# Editing a nanobody against CheW

The target is chemotaxis protein CheW from Desulfotomaculum sp.

Target sequence: MGQKQAVIFELDKVLYGIDIIEVQEIIRMVEITPVAESEFSTEGIVNLRGQVIPVMNLCRRLNLTTKDPDKDSRIIVTEHNGIKTGLVVDRVLEVGTYDEACTAPPGEIGFESRYLREIVKKQNNLWLILSLQELHQ

Starting nanobody, numbered sequentially rather than by an antibody scheme: QVKLQESGGGLVQPGESLTLSCAVSVRLSSSIILGWYRQAPGKQREMVASITYGGRAIYLDSVKGRFTVSRDNTKNTVKLQMNSLKPEDTAIYYCNAKLFRGGELYHYWGQGTQVTVSS

Folding the sequences together gives this model.
Amino acid sequence: MGQKQAVIFELDKVLYGIDIIEVQEIIRMVEITPVAESEFSTEGIVNLRGQVIPVMNLCRRLNLTTKDPDKDSRIIVTEHNGIKTGLVVDRVLEVGTYDEACTAPPGEIGFESRYLREIVKKQNNLWLILSLQELHQ
Amino acid sequence: QVKLQESGGGLVQPGESLTLSCAVSVRLSSSIILGWYRQAPGKQREMVASITYGGRAIYLDSVKGRFTVSRDNTKNTVKLQMNSLKPEDTAIYYCNAKLFRGGELYHYWGQGTQVTVSS
């Protein structure tokens, strides 16, 4: 009963996650229309079946190395508080299942970031679970 | 190929209850998120409830406290218990599965079941 699930993806070779229940779609890269005077982390907008969705470059938001999209790049369409946002990521891997007992707060293991909700300790990996609420502030 | 079949819709009076059920054609796994959506005449389809393999659920604000989603992973079913029904709950209700596989996310939909709450 204490199990949680996240979509696990890669940013700059590091594993991150977003709570699976907040993920609406995972789409291949499409042409993103730039928006004038947008924030640094904003890539622009996409038209998804008639719906205009803002798209954020997640590497820029987290101050990570940004690369040109390739065949593995994806847009994760999330919904939080009724608002859809696309997140550009380097590669989507899996749905990860984890027990709440295997989590730690970011500061406990030396990772401090306002954007992290929790860190999942796997035997050979860490998953950095993001807070959509913080990403949008 | 995921096939979804809803049942349990009908005509009820305000304040009454209904239980919707959905049979899913594949074994339920941790990669499948199940849910219920509804579409009223002239409106866009909206999420009513979603539930993970582990039983964590989220709800449309207007149904919180009245509706409960549950899933039975051994019987491959998802249910929506709808209590204290109101005329505004009148809609076609669709069962939905989100399947994560190979880095992709796929949506599958049932044919829908009508729920009508008389005024």
């Amino acid at each position: 009963m204490g199990q949680k699930q996240a979509v696990i993806f890669e940013l700059d070779k590091v594993l991150y996650g977003i709570d699976i229940i907040e993920v609406q779609e995972i789409i291949r890269m499409v042409e993103i229309t730039p928006v004038a005077e947008s924030e640094f982390s904003t890539e622009g907008i996409v038209n998804l079946r008639g719906q205009v969705i803002p798209v954020m470059n997640l590497c820029r938001r987290l101050n990570l190395t940004t690369k040109d999209p390739d065949k593995d790049s994806r847009i994760i369409v999330t919904e939080h508080n009724g608002i859809k946002t696309g997140l550009v990521v380097d590669r989507v891997l899996e749905v990860g299942t984890y027990d709440e007992a295997c989590t730690a707060p970011p500061g406990e293991i030396g990772f401090e970031s306002r954007y992290l909700r929790e860190i999942v300790k796997k035997q050979n990996n860490l998953w950095l679970i993001l807070s959509l609420q913080e990403l949008h502030q | 190929q995921v096939k979804l079949q809803e049942s349990g819709g009908g005509l009820v009076q305000p304040g009454e209850s209904l239980t919707l059920s959905c049979a899913v054609s594949v074994r339920l796994s941790s990669s499948i998120i199940l849910g219920w959506y509804r579409q009223a005449p002239g409106k866009q389809r909206e999420m009513v409830a979603s539930i993970t393999y582990g039983g964590r659920a989220i709800y449309l604000d207007s149904v919180k406290g009245r509706f409960t989603v549950s899933r039975d992973n051994t019987k491959n079913t998802v249910k929506l218990q709808m209590n204290s029904l109101k005329p505004e709950d009148t809609a076609i209700y669709y069962c939905n599965a989100k399947l994560f596989r190979g880095g992709e996310l796929y949506h599958y939909w049932g044919q829908g079941t009508q729920v009508t709450v008389s005024s």

All structures and outcomes described here are model predictions, and none has been measured in an experiment.

## Round 1: Leu99→Arg

What does Leu99→Arg, in the binder's CDR3 loop, do for the starting design?

It comes out ahead in the prediction and becomes the template, the best design so far on which the next edit is made. Neither leucine nor arginine keeps a lasting contact with the target here. A hydrophobic side chain has become a charged one, but the contacts do not explain the gain.

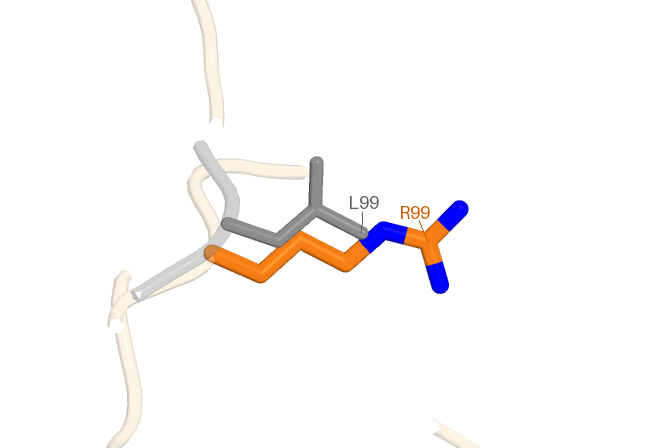
Leu99→Arg, with the old side chain gray and the new one orange; target residues, blue in close-ups, are too distant to appear. These views use one predicted model apiece and draw its polar contacts as dashes; some don't hold up in repeat predictions, and the text doesn't count them.

## Round 2: Leu105→Glu

How does the design fare with Leu105→Glu in CDR3?

It ranks far worse, and the template stands. Leucine rests against target Glu25 and Ile26, and its backbone forms a hydrogen bond with that of Ile26. With glutamate, the model cannot place the binder reliably. A negative charge is probably unwelcome beside an acidic residue and a hydrophobic one.

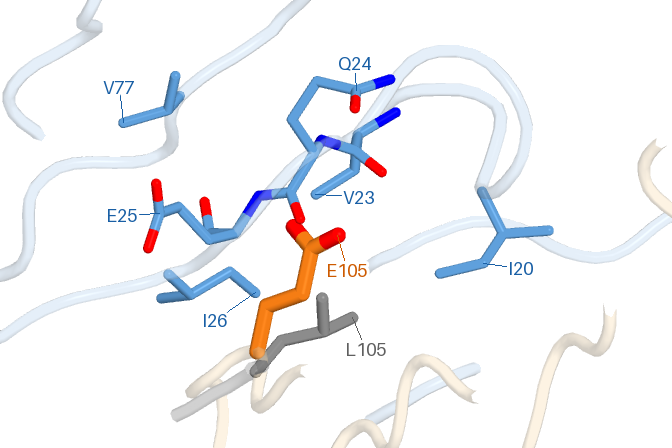
Leu105→Glu, overlaid on the earlier pose, among target Ile20, Val23, Gln24, Glu25, Ile26 and Val77.

## Round 3: Tyr106→Phe

Is Tyr106→Phe, which removes a hydroxyl from CDR3, expected to help or hurt?

It is expected to hurt, so tyrosine stays. Both rings lie against target Ile27, which leaves the loss unexplained by the contacts. The hydroxyl may suit a position partly exposed to water.

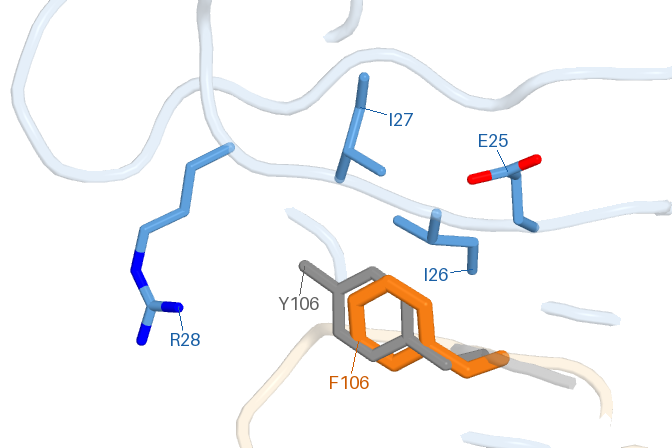
Tyr106→Phe beside target Glu25, Ile26, Ile27 and Arg28.

## Round 4: Leu105→Ile

What follows from exchanging isomers in CDR3 with Leu105→Ile?

The edit is computed to be unfavorable and is dropped. Isoleucine touches target Val23 and Gln24 as well as Glu25 and Ile26, but lacks leucine's backbone hydrogen bond to Ile26. The binder shifts: its Phe100 leaves target Ile26, while its framework residues Gln44, Met47 and Leu60 meet target Gln51, Glu79 and Asn81. Branching nearer the backbone may hinder pairing with the target strand.

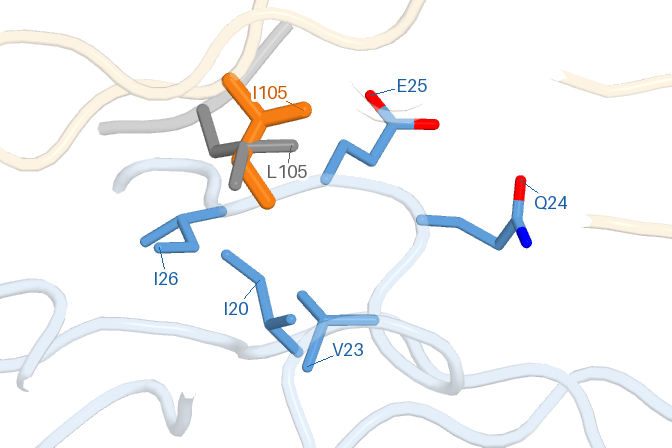
Leu105→Ile with target Ile20 and Val23 through Ile26.

## Round 5: Lys98→Arg

Where does Lys98→Arg, a swap of positive side chains in CDR3, leave the design?

It ranks better, and Arg98 joins Arg99 in the template. Lysine donates a hydrogen bond to the backbone of target Val23. Arginine preserves that bond and also leans on target Gln24. Its longer reach and flat guanidinium group plausibly let it bond and pack at once.

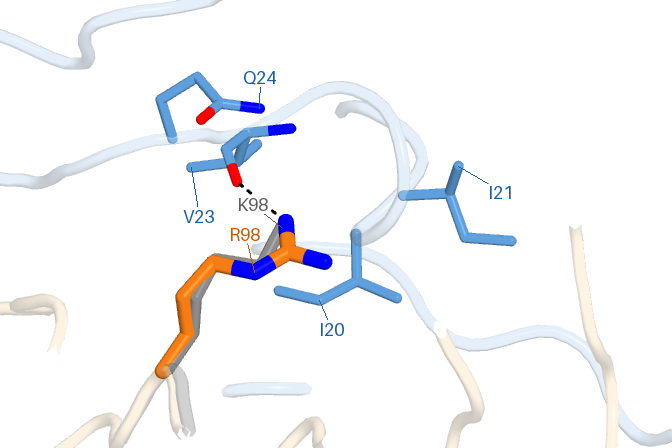
Lys98→Arg near target Ile20, Ile21, Val23 and Gln24.

## Round 6: His107→Glu

How does the model respond to His107→Glu in CDR3?

The variant falls far behind in the prediction, and histidine is retained. Histidine hydrogen-bonds to both the backbone and the side chain of target Gln24, whereas the glutamate variant finds no dependable binding position. A carboxylate cannot donate hydrogen bonds and may be repelled by nearby target Glu25, and either could account for the loss.

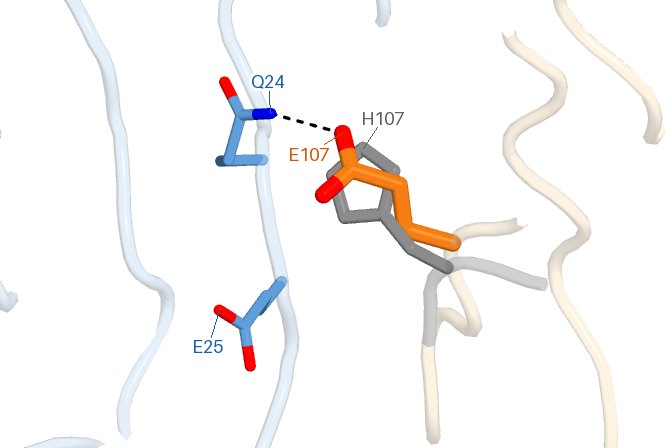
His107→Glu next to target Gln24 and Glu25.

## Round 7: Leu105→Ile

With Arg98 now in the template, how does Leu105→Ile compare?

It ranks worse and is set aside. Contact again spreads across target Val23 to Ile26, while the backbone bond to Ile26 disappears and the binder moves. Binder Tyr37 gains a hydrogen bond to target Gln24, but binder Glu104 loses its salt bridge to target Arg28, and binder Tyr106 leaves target Ile27. The new contacts apparently do not repay the disturbance to CDR3.

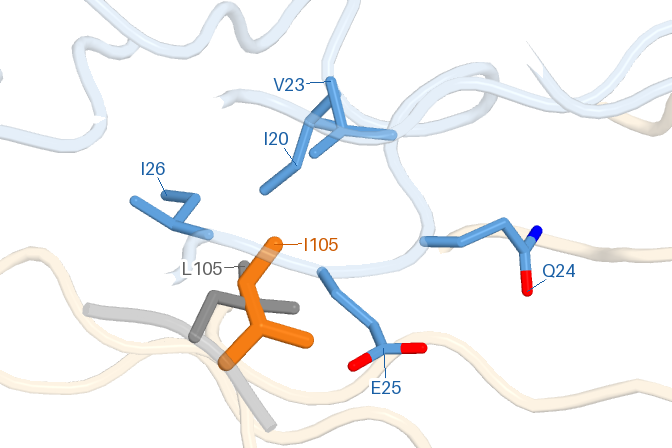
Leu105→Ile facing target Ile20, Val23, Gln24, Glu25 and Ile26.

## Round 8: Arg98→Leu

What is the effect of making a CDR3 position hydrophobic with Arg98→Leu?

By the model, this design is far less likely to bind, so arginine remains. Leucine meets target Ile20 but gives up the hydrogen bond to Val23 and the contact with Gln24. The binder settles differently, and its Ile33 and Thr52 part from target Ile20 and Ile21. Since lysine and arginine both bond to the target backbone, position 98 seems to call for a long hydrogen-bond donor.

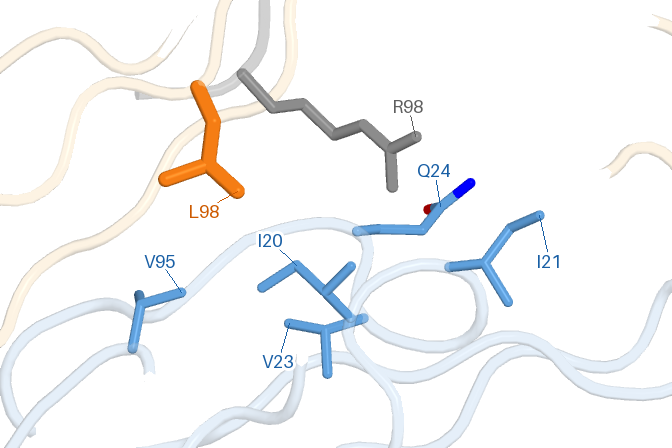
Arg98→Leu with target Ile20, Ile21, Val23, Gln24 and Val95.

## Round 9: Arg56→Lys

In CDR2, is Arg56→Lys computed to be favorable or unfavorable?

It is computed to be strongly unfavorable and is not kept. Arginine forms a salt bridge with target Asp19 and lies against Ile21. Lysine does neither and touches target Thr97 instead. Elsewhere, binder Phe100 gains target Leu93, while binder His107 loses a hydrogen bond to target Gln24. Charge alone appears insufficient, and arginine's reach and shape probably matter.

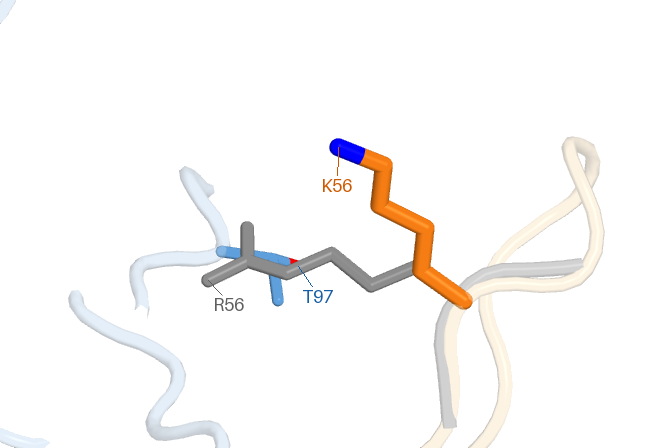
Arg56→Lys near target Thr97, with the old binder overlaid on the new pose.

## Round 10: Ser31→Thr

What comes of adding a methyl group in CDR1 through Ser31→Thr?

The edit is expected to help, and the template now carries Thr31, Arg98 and Arg99. Serine has no persistent target contact, while threonine just grazes target Val95. Binder Arg98 gains a hydrogen bond to the backbone of target Ile21, and binder Ser30 loses its backbone bond to target Gln5. With so light a direct contact, the benefit may come from a small adjustment of the loops.

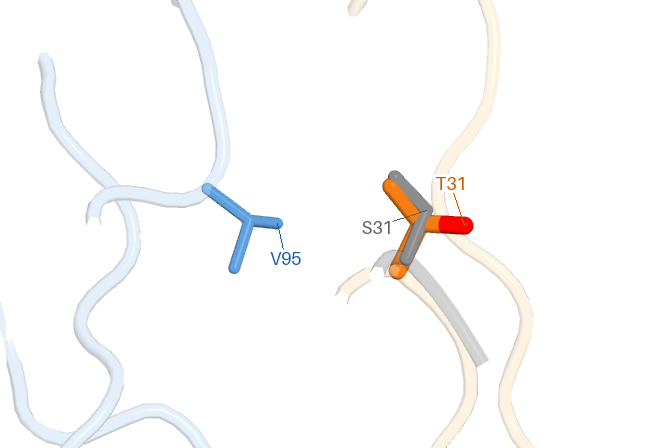
Ser31→Thr beside target Val95.

## Round 11: Gly103→Tyr

How does Gly103→Tyr, which adds an aromatic ring to CDR3, turn out?

It comes out behind in the prediction, leaving the template unchanged. Glycine only brushes target Ile26, Arg74 and Val92, whereas tyrosine lies along Val92, Leu93 and Glu94. The binder shifts, however, separating its Phe100 from target Ile26 and Val92 and costing its Arg98 the packing against target Gln24. Glycine's smallness or flexibility may let these residues sit well.

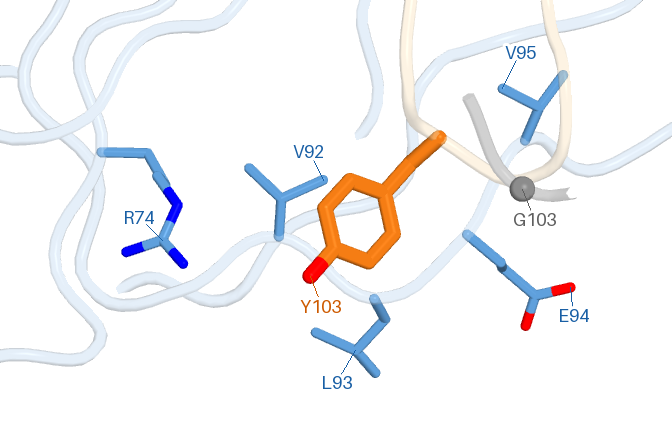
Gly103→Tyr with target Arg74 and Val92 through Val95, the old binder overlaid on the new pose.

## Round 12: Leu105→Phe

What does the model make of a larger hydrophobic residue in CDR3, Leu105→Phe?

The variant ranks worse, and leucine stays. Phenylalanine keeps leucine's contacts, including the backbone bond to target Ile26, and adds target Ile20, Val23 and Gln24. Binder Ser30 regains its bond to target Gln5, but binder Arg98 loses its bond to target Ile21, and binder His107 comes off target Glu25. The ring may crowd its neighbors, so preserving the backbone bond does not seem to be enough.

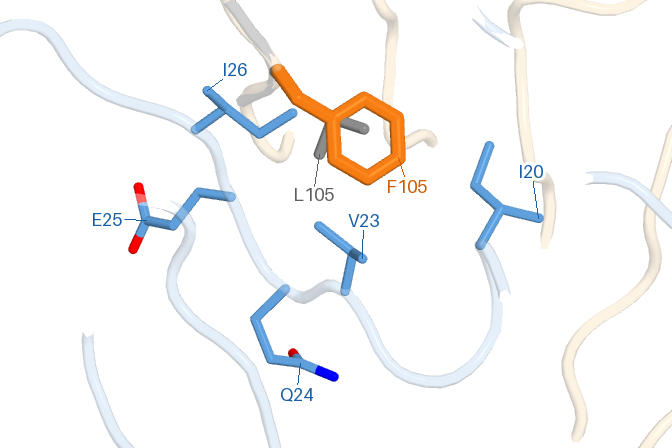
Leu105→Phe against target Ile20 and Val23 through Ile26.

## Round 13: Leu105→Ile

On the template that includes Thr31, where does Leu105→Ile land?

It lands far behind in the prediction and is discarded. Isoleucine touches target Val23, Gln24 and Ile26, without leucine's Glu25 contact or backbone bond. As the binder moves, its Phe100 leaves target Val92 and its Glu104 loses the salt bridge to target Arg28. Isoleucine removes the backbone bond on each template tried, which suggests a problem with its shape.

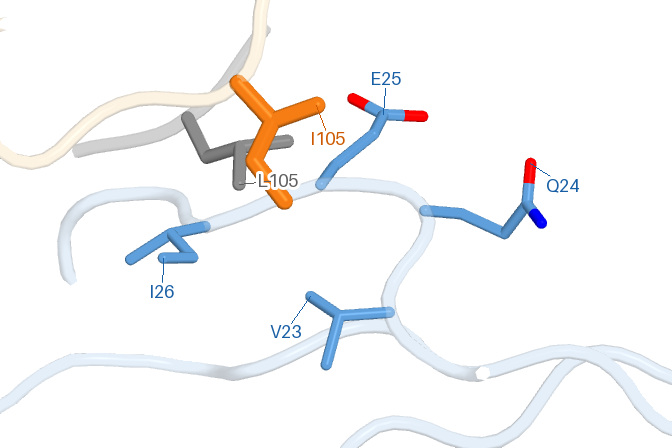
Leu105→Ile alongside target Val23, Gln24, Glu25 and Ile26.

## Round 14: Leu105→Tyr

Is the design more or less likely to bind with Leu105→Tyr in CDR3?

It is far less likely to bind, by the model, and the template holds. Tyrosine adds target Val23 to the contacts with Glu25 and Ile26, but the backbone bond is gone. Despite gains elsewhere, binder Arg98, Glu104 and Tyr106 stop packing against target Gln24, Arg28 and Ile27, respectively. A ring bearing a hydroxyl is perhaps harder to accommodate here than phenylalanine.

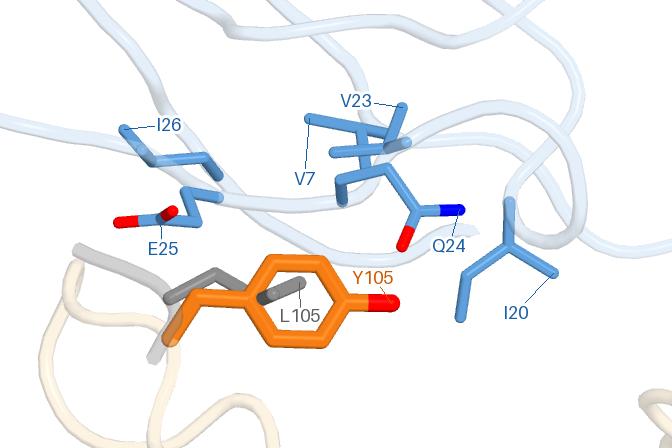
Leu105→Tyr among target Val7, Ile20 and Val23 through Ile26.

## Round 15: Leu105→Asn

What happens with Leu105→Asn, which puts a polar side chain of similar shape into CDR3?

It is expected to hurt greatly and is not adopted. Asparagine still touches target Glu25, and its side chain hydrogen-bonds to the backbone of target Gln24 and Ile26. Leucine's packing and backbone pairing with Ile26 both vanish, and in the shifted pose binder Phe100 leaves target Val92 and Glu94. Polar bonds seem a poor substitute for leucine's hydrophobic fit.

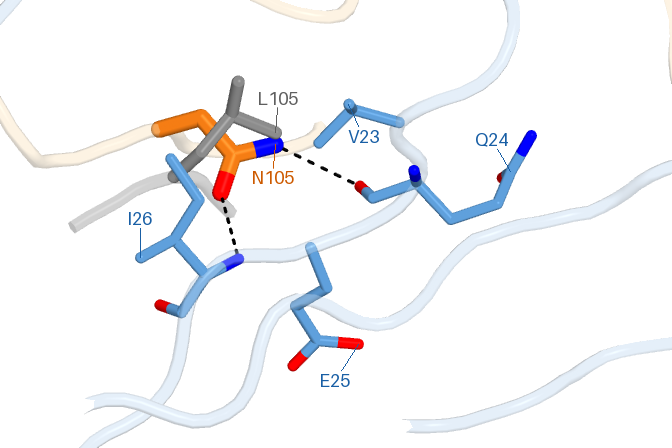
Leu105→Asn with target Val23, Gln24, Glu25 and Ile26.

## What the predictions favor against CheW

The best design is the template from round 10, Ser31→Thr + Lys98→Arg + Leu99→Arg. It ranks far better than the start, and its interface is predicted with confidence.

Final sequence: QVKLQESGGGLVQPGESLTLSCAVSVRLSSTIILGWYRQAPGKQREMVASITYGGRAIYLDSVKGRFTVSRDNTKNTVKLQMNSLKPEDTAIYYCNARRFRGGELYHYWGQGTQVTVSS

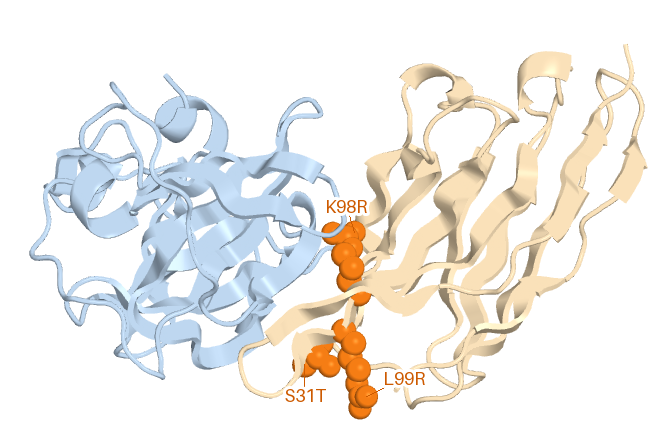
The final complex, with the target pale blue, the binder pale orange and the edited side chains Thr31, Arg98 and Arg99 as orange spheres.

The predictions favor a CDR3 that follows the target from Val23 to Arg28. Binder position 105 does best with leucine, which packs against target Glu25 and Ile26 while pairing backbones with Ile26. Position 98 suits arginine, a long donor that reaches the backbone of target Ile21 and Val23, and position 107 suits histidine, which bonds to target Gln24. Binder Glu104 supplies an acid for target Arg28, binder Tyr106 a ring for target Ile27, and binder Phe100 a hydrophobic cover for target Ile26, Val92 and Val95.

Outside CDR3, the model prefers arginine at binder position 56 for the salt bridge to target Asp19. Binder Ile33, Thr52 and Ile58 cover the hydrophobic patch at target Ile20 and Ile21.

The predictions disfavor glutamate at binder positions 105 and 107, leucine at 98, lysine at 56, tyrosine at 103 and phenylalanine at 106, along with every other replacement tried for Leu105. Extra contacts at one residue tend not to pay in the model when they displace the rest of CDR3.